# Step by step at the interface of a 68-residue minibinder against FH758_14760

The target is nucleoid-associated protein FH758_14760, from Bacillota.

Target sequence: MLENLGNMGQIMSQMQKIQQEIEALNVEVSSPDGVVKVVMNGKQDLVSVSLDQEAIKNIEVAQLESSLTSALNQAKDRSRAAVKDKLSQATGLDVNGMMNMFG

Starting binder sequence: SKEAFLAALKKQIAEYEKEGSKRARQAAEVLKKEVEELENASPDKVFYHMAQGFLALFLTKLAVEAEQ

Backbone model:
């Protein structure tokens, strides 16, 4: 619930605060086989990609490529979901439904 | 889509400018910045900038409506 703060300066400050919270969101995803771990922030930037050094000794390159693709796509989806959840919390609206209307 | 959301932002900008109050004019400027950022966004950042535009729409609308 947002109060009327009486000027746009206070609204801009609130907006910047929420933007900072979004950027500070981090999601961590591991591929299903556990070989790849990805950390992505709320701006959709990769923070890190890690490989399990022992696990990669015994897998084919194609399996590693599949694990990377899976982890990266899942991290993107989870990061977007976290942003939508933050916006829903901040606005009280169904952001998932509303943003799906815009693609 | 990006285009549909840009149209929605531009429509709201026009409504704020037509209303003309000091707060509505400031709200229009906030949305114009968001339009510029979304128009210039790389494809991989479109989602992030749409999220920012949505937040700006919500907060400016709340502020302008509370003045009335």
């Amino acid at each position: 619930m947002l109060e009327n703060l009486g000027n746009m300066g206070q609204i801009m400050s609130q907006m910047q605060k929420i933007q900072q919270e979004i950027e500070a969101l981090n999601v961590e995803v591991s591929s299903p086989d556990g070989v790849v771990k990805v950390v992505m922030n709320g701006k959709q930037d990769l923070v890190s990609v890690s490989l399990d050094q022992e696990a990669i000794k015994n897998i084919e390159v194609a399996q590693l490529e599949s694990s990377l693709t899976s982890a990266l796509n899942q991290a993107k989806d989870r990061s977007r979901a976290a942003v939508k959840d933050k916006l829903s919390q901040a606005t009280g609206l169904d952001v998932n439904g509303m943003m799906n209307m815009f693609g | 889509s990006k285009e549909a959301f840009l149209a929605a932002l531009k429509k709201q900008i026009a409504e704020y400018e037509k209303e003309g109050s000091k707060r509505a004019r400031q709200a229009a400027e906030v949305l114009k910045k968001e339009v510029e950022e979304l128009e210039n966004a790389s494809p991989d950042k479109v989602f992030y900038h749409m999220a920012q535009g949505f937040l700006a729409l919500f907060l400016t609308k709340l502020a302008v409506e509370a003045e009335q």

Structures and outcomes alike are computed, not measured: each change in binding is read from how a structure prediction model scores the variant's interface, and whether any of these designs really binds is unknown.

## Around the target's Ile11 and Phe102

The first step is A63Y. Ala63 sits on the binder's third helix, near its C-terminal end, where its small side chain touches the target's Ile11. Predicted binding is essentially unchanged, so the parent sequence stays as it is. The new Tyr63 does reach further, touching the target's Asn7 and Met8 as well as Ile11, and a few neighboring contacts shuffle around it. The contacts alone don't explain why the extra surface brings no predicted gain.

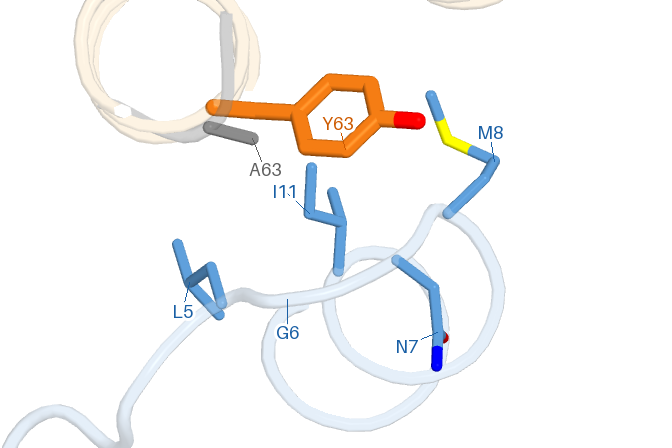
Close-up of A63Y, with the old side chain in gray, the new one in orange and the target's Leu5, Gly6, Asn7, Met8 and Ile11 in blue. These views use one predicted model apiece and draw its polar contacts as dashes; some don't hold up in repeat predictions, and the text doesn't count them.

The second step is A8V, on the binder's first helix. Ala8 rests against the target's Phe102, near the C-terminal end of the target chain. This change is computed to be neutral, and it is not carried forward. Val8 touches the same phenylalanine and nothing new. Both side chains are small and nonpolar, which probably explains why the swap matters so little.

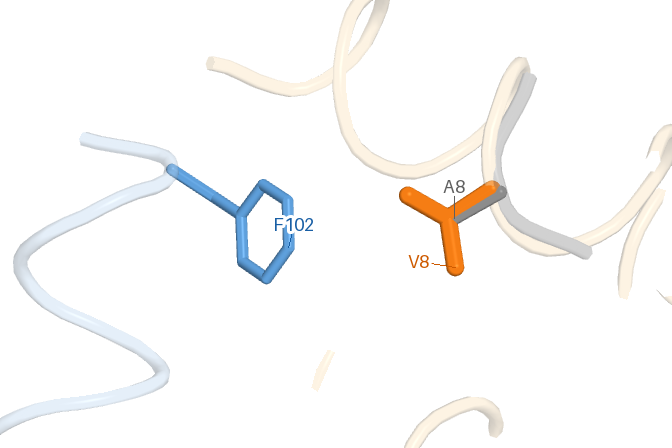
Close-up of A8V, with the target's Phe102 drawn.

## The phenylalanines of helix 3, and the binder's N-terminal end

The next step makes two changes on helix 3, F47I and F58Q. In the parent sequence, Phe47 lies against the target's Arg80, Val83, Lys84 and Met99, while Phe58 touches Thr91 and Leu93. The pair is predicted to destabilize the complex by a large margin, and the parent sequence is kept. Neither new side chain settles into a reliable position against the target, so there are no new contacts to read. A likely reason is the loss of two large aromatic side chains at once, one of them replaced by a polar group, but this step cannot say which loss weighs more.

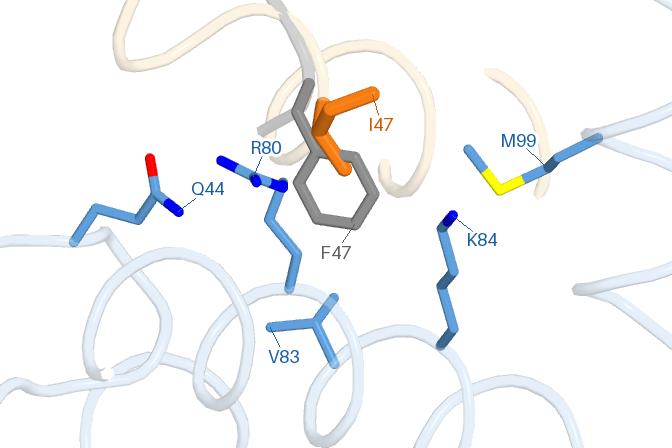
Close-up of F47I, with the target's Gln44, Arg80, Val83, Lys84 and Met99 drawn.

K2A comes next, close to the start of the binder's first helix. Lys2 only grazes the target's Phe102. Predicted binding is unchanged, and the lysine stays. Ala2 grazes Phe102 in the same slight way. With so little contact before or after, there is not much for the change to disturb.

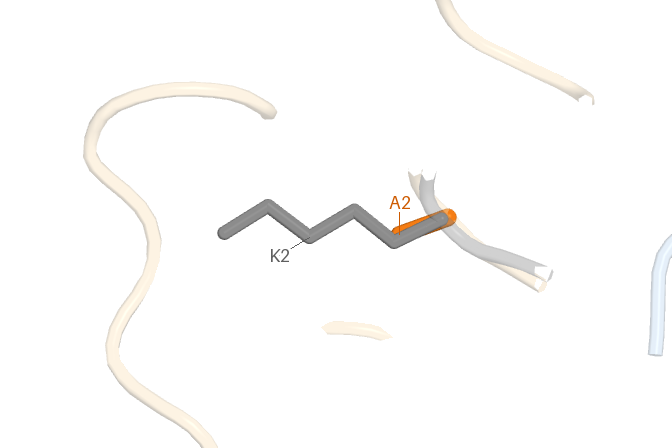
Close-up of K2A, where no target residue is close enough to be drawn.

The following step, K45E, reverses a charge at the start of helix 3. Lys45 forms a salt bridge with the target's Asp45 and a hydrogen bond to the backbone of the target's Lys43. The change is predicted to impair binding, and the parent sequence is kept. Glu45 holds no steady contact with the target. The probable cause is charge: a negative side chain cannot form a salt bridge with an aspartate and should instead be repelled by it.

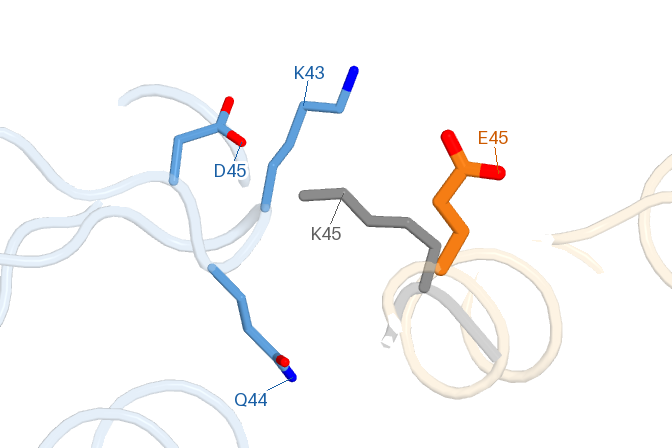
Close-up of K45E, with the target's Lys43, Gln44 and Asp45 drawn.

Phe47 changes again in the next step, this time to leucine, so the pair is S1T and F47L. Ser1 pairs with the target's Phe102 through a backbone-to-backbone hydrogen bond, and Phe47 has the same four target neighbors as before. The double variant strongly underperforms the parent sequence in silico and is dropped. Neither Thr1 nor Leu47 takes up a dependable position at the interface. Both pairs that remove Phe47 are predicted to do very badly, which suggests that the site needs the breadth of an aromatic ring. Each pair carries a second change, however, so the inference is not proof.

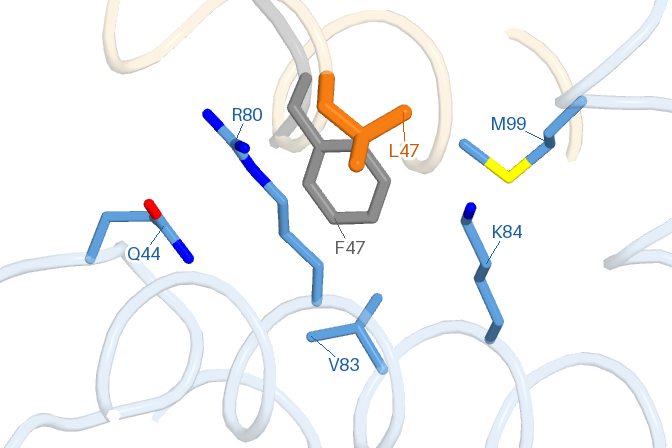
Close-up of F47L, with the target's Gln44, Arg80, Val83, Lys84 and Met99 drawn.

## Helix 3 opposite the target's Gln19

Q52L moves to the middle of helix 3, where Gln52 lies against the target's Gln19. The change is predicted to improve binding, and Leu52 is carried forward into a new parent sequence. Leu52 still touches Gln19. Nearby, the binder's Tyr48 gains a hydrogen bond to Gln19 and contact with the target's Glu23, and the binder's Leu59 picks up the target's Gln14. One plausible reading is that a nonpolar side chain suits this spot better than a polar one that makes no hydrogen bond here.

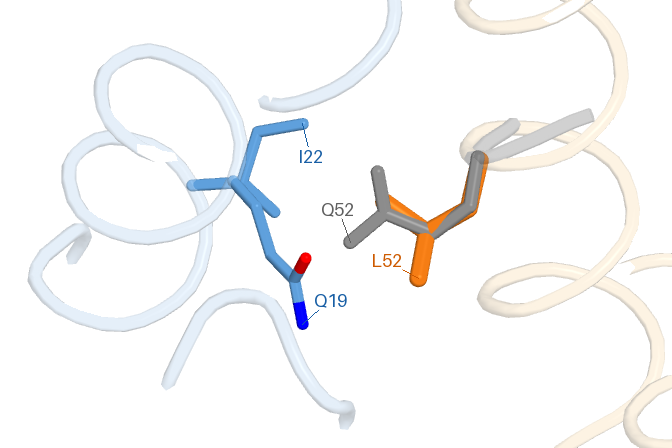
Close-up of Q52L, with the target's Gln19 and Ile22 drawn.

The next step tests the same position with L52H. Leu52 now touches Gln19 without any polar bond to it, and histidine could offer one. It does, yet L52H is computed to be unfavorable, and the parent sequence keeps its leucine. His52 both touches Gln19 and hydrogen-bonds to it, while Tyr48 loses its contact with Glu23. The new hydrogen bond evidently does not make up for the change, perhaps because a polar ring gives up the nonpolar character that leucine brings.

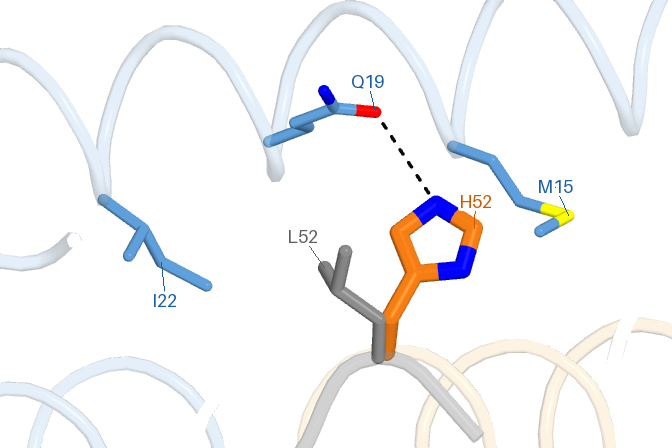
Close-up of L52H, with the target's Met15, Gln19 and Ile22 drawn.

A pair of trims follows, F58V and A63G. Phe58 touches the target's Thr91 and Leu93, and Ala63 touches Ile11. Predicted binding holds level, and neither change is adopted. Val58 keeps both of its target neighbors, while Gly63 barely reaches Ile11. Valine is smaller than phenylalanine but still nonpolar, which may be why the loss of the ring is tolerated. This also hints that the earlier collapse with F47I and F58Q did not come merely from losing the ring at position 58.

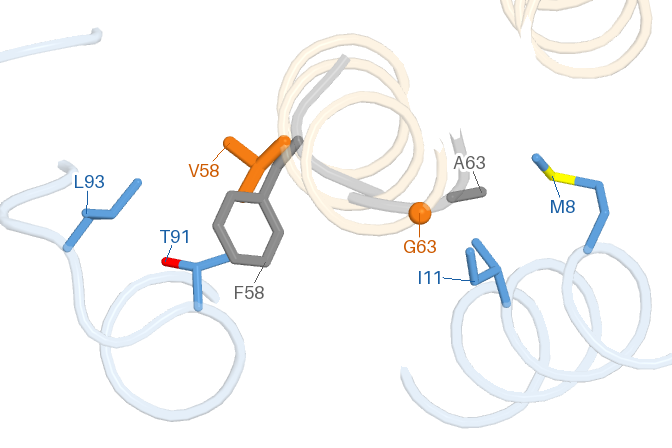
Close-up of F58V and A63G, with the target's Met8, Ile11, Thr91 and Leu93 drawn.

L52I returns to the position facing Gln19 and swaps leucine for its branched isomer. Leu52 touches Gln19, with Tyr48 bonded to the same residue close by. The variant scores on a par with the parent sequence, which is retained. Ile52 still touches Gln19, although Tyr48 loses its hydrogen bond there and its contact with Glu23. Leucine and isoleucine are alike in size and polarity, so the aliphatic character of residue 52 appears to count for more than those tyrosine contacts.

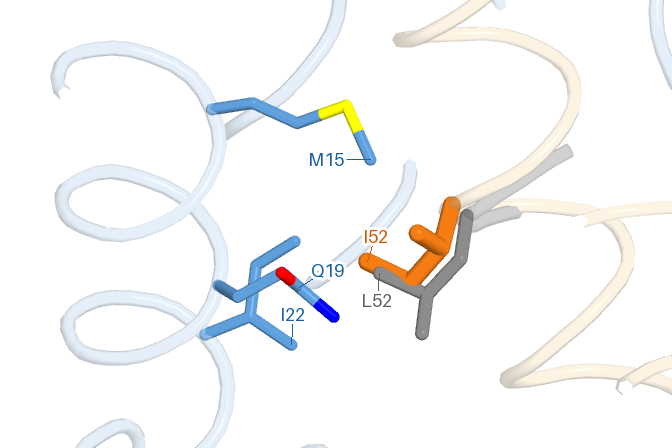
Close-up of L52I, with the target's Met15, Gln19 and Ile22 drawn.

## From the target's Leu87 back to Ile11

A51W puts the largest side chain into helix 3. Ala51 comes only marginally close to the target's Val83, Leu87 and Met99. The change is predicted to destabilize the complex severely, and the alanine stays. On paper Trp51 looks well connected, touching Val83, Lys84, Leu87, Val95 and Met99. But Phe47 loses its contact with Met99, and contacts made by Tyr48 and Leu59 disappear too. The likeliest explanation is size: there is little spare room here, and the indole displaces neighbors that were already in place.

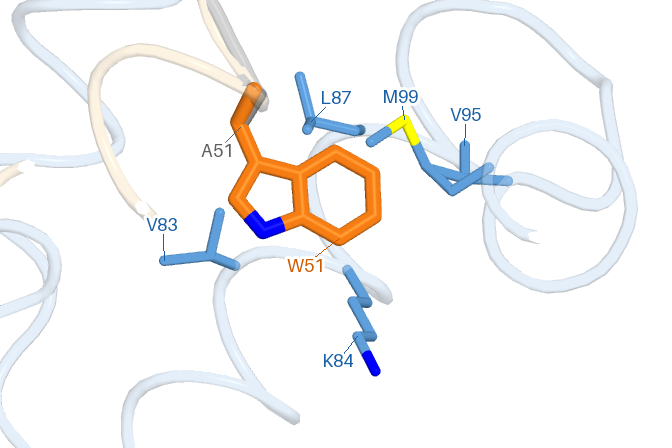
Close-up of A51W, with the target's Val83, Lys84, Leu87, Val95 and Met99 drawn.

The next step pairs A27S with A63Y, the tyrosine tried at the outset, now in a background that has Leu52. Ala27, on the binder's second helix, has no steady contact with the target, and Ala63 touches Ile11. Together the two changes outperform the parent sequence in silico, and both are carried forward. Tyr63 touches Asn7, Met8 and Ile11, and it now also hydrogen-bonds to the backbone of Met8. Ser27 only grazes Met8. The tyrosine makes far more contact, but the gain belongs to the pair: A63Y alone was neutral in the starting sequence, and A27S is never tried by itself.

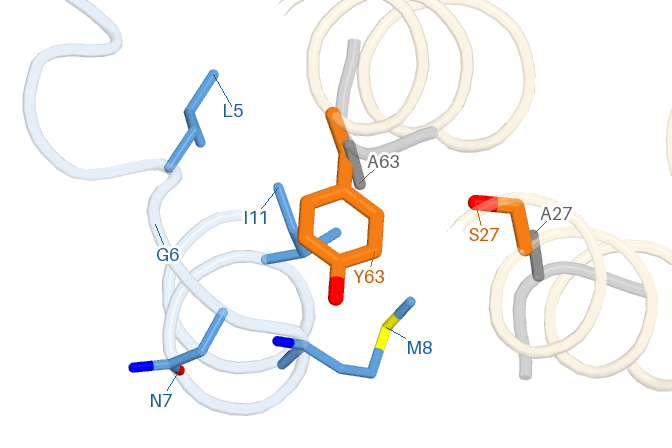
Close-up of A63Y and A27S, with the target's Leu5, Gly6, Asn7, Met8 and Ile11 drawn.

K10R and A66S come as another pair, on the first and third helices. Neither Lys10 nor Ala66 has a steady contact with the target. Predicted binding does not move, and the parent sequence stands. Arg10 still touches nothing on the target, and Ser66 only brushes Leu5. Lysine to arginine keeps the positive charge, alanine to serine is a small change, and both positions lie at the margin of the interface.

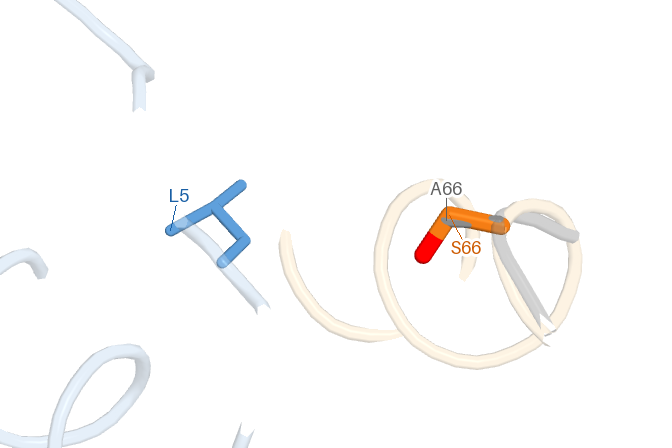
Close-up of A66S, with the target's Leu5 drawn.

Y63Q then tests the new tyrosine by itself. Tyr63 touches Asn7, Met8 and Ile11 and bonds to the backbone of Met8. The change is predicted to weaken the complex, so Tyr63 remains. Gln63 keeps only Ile11. Glutamine is polar but has no aromatic ring, and it recovers neither the wider contact nor the hydrogen bond. In this background, then, the tyrosine does appear to contribute.

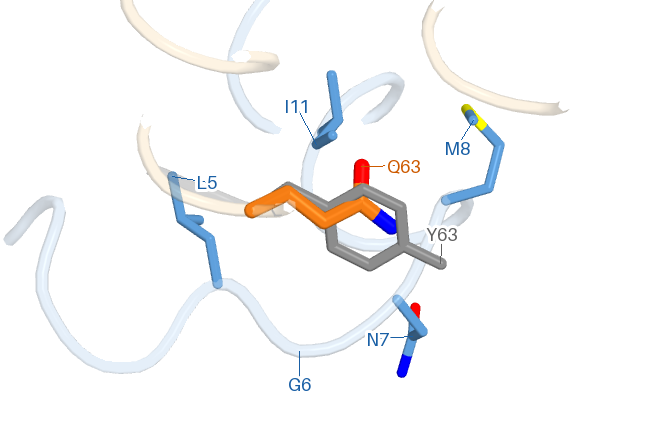
Close-up of Y63Q, with the target's Leu5, Gly6, Asn7, Met8 and Ile11 drawn.

## Helix 2, and helix 3 once more

R23Y and F54L are made together. Arg23, on helix 2, hydrogen-bonds to the backbone of the target's Gly6, and Phe54, on helix 3, touches the target's Val95 and Met98. The double variant is computed to be unfavorable, and neither change is kept. Tyr23 retains the bond to Gly6, whereas Leu54 keeps Val95 but loses Met98. The lost contact makes the smaller side chain at 54 the easier suspect, though the two changes are never separated.

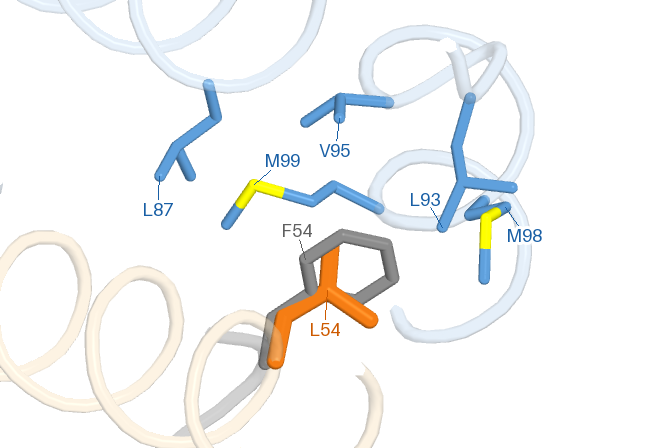
Close-up of F54L, with the target's Leu87, Leu93, Val95, Met98 and Met99 drawn.

A4N and E34M follow, on helices 1 and 2. Ala4 skims Phe102, and Glu34 skims the target's Met15. There is no meaningful shift in predicted binding, and the parent sequence is unaltered. Asn4 has no steady contact, while Met34 now rests against Met15. That nonpolar contact looks sensible, yet it yields no visible benefit. Whether a small loss at position 4 hides a small gain at 34 cannot be told.

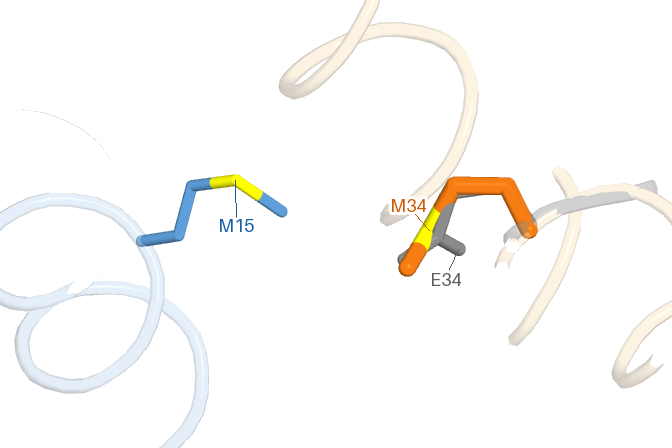
Close-up of E34M, with the target's Met15 drawn.

K45R and L52F revisit two positions at once. Lys45 holds its salt bridge with Asp45, and Leu52 touches Gln19. Predicted binding is reduced, and the parent sequence keeps both residues. Arg45 preserves the salt bridge and adds a hydrogen bond to the backbone of Lys43, while Phe52 touches Met15 as well as Gln19. Tyr48 loses Glu23. The contacts mostly look as good or better, so they don't explain the result, and neither change can be blamed alone.

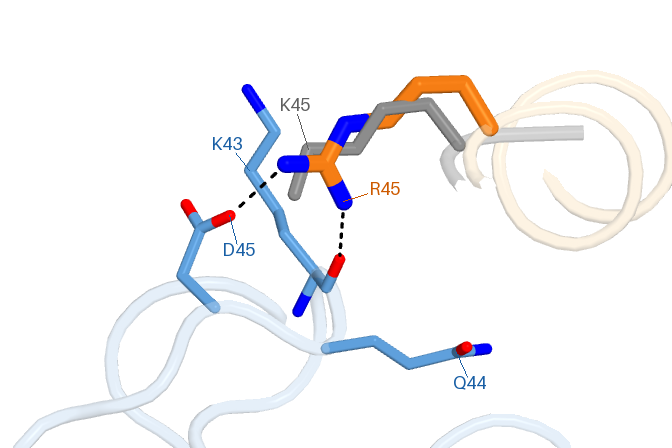
Close-up of K45R, with the target's Lys43, Gln44 and Asp45 drawn.

## The assembled interface

The best design overall is the starting sequence with Q52L, A27S and A63Y. It is predicted to bind far better than the start, and its modelled interface is confident.

Best binder sequence: SKEAFLAALKKQIAEYEKEGSKRARQSAEVLKKEVEELENASPDKVFYHMALGFLALFLTKLYVEAEQ

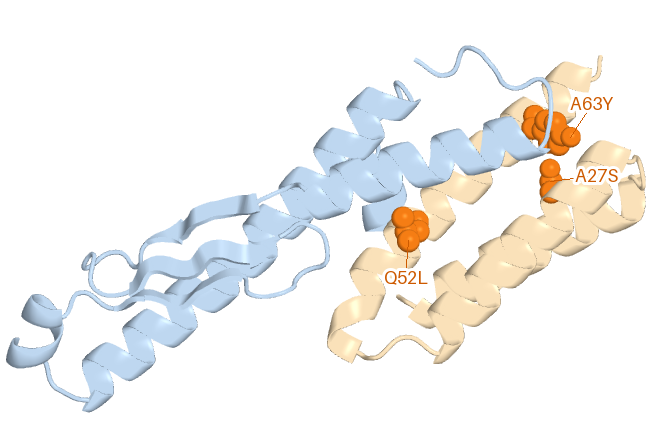
The whole complex, with the target in pale blue, the binder in pale orange and the side chains that differ from the start as orange spheres.

## What this target wants from a binder

The predictions favor a mostly nonpolar third helix, with polar contacts around its edges. At position 47, keep phenylalanine against Arg80, Val83, Lys84 and Met99: isoleucine and leucine both appear in badly scored variants, though always with a partner change. Phenylalanine at 54 also looks worth keeping, with the same caution. Position 58 seems to need something nonpolar rather than an aromatic ring as such, since valine passes there.

Opposite Gln19, position 52 favors a mid-sized aliphatic side chain. Leucine and isoleucine score alike, while glutamine and histidine do worse; phenylalanine is doubtful, having been tried only alongside K45R. Near Asn7, Met8 and Ile11, tyrosine at 63 is favored over glutamine in the best design, but its benefit depends on the background. What Ser27 adds is unresolved.

Facing Asp45, position 45 wants a positive charge, and glutamate should be avoided. At 51, keep the side chain small, because tryptophan is costly despite its many contacts. Positions 2 and 8 accept modest changes without predicted cost, and so, as pairs, do 10 with 66 and 4 with 34. The broader lesson is that added contacts are not enough: on this target, they have to come without disturbing the neighbors already in place.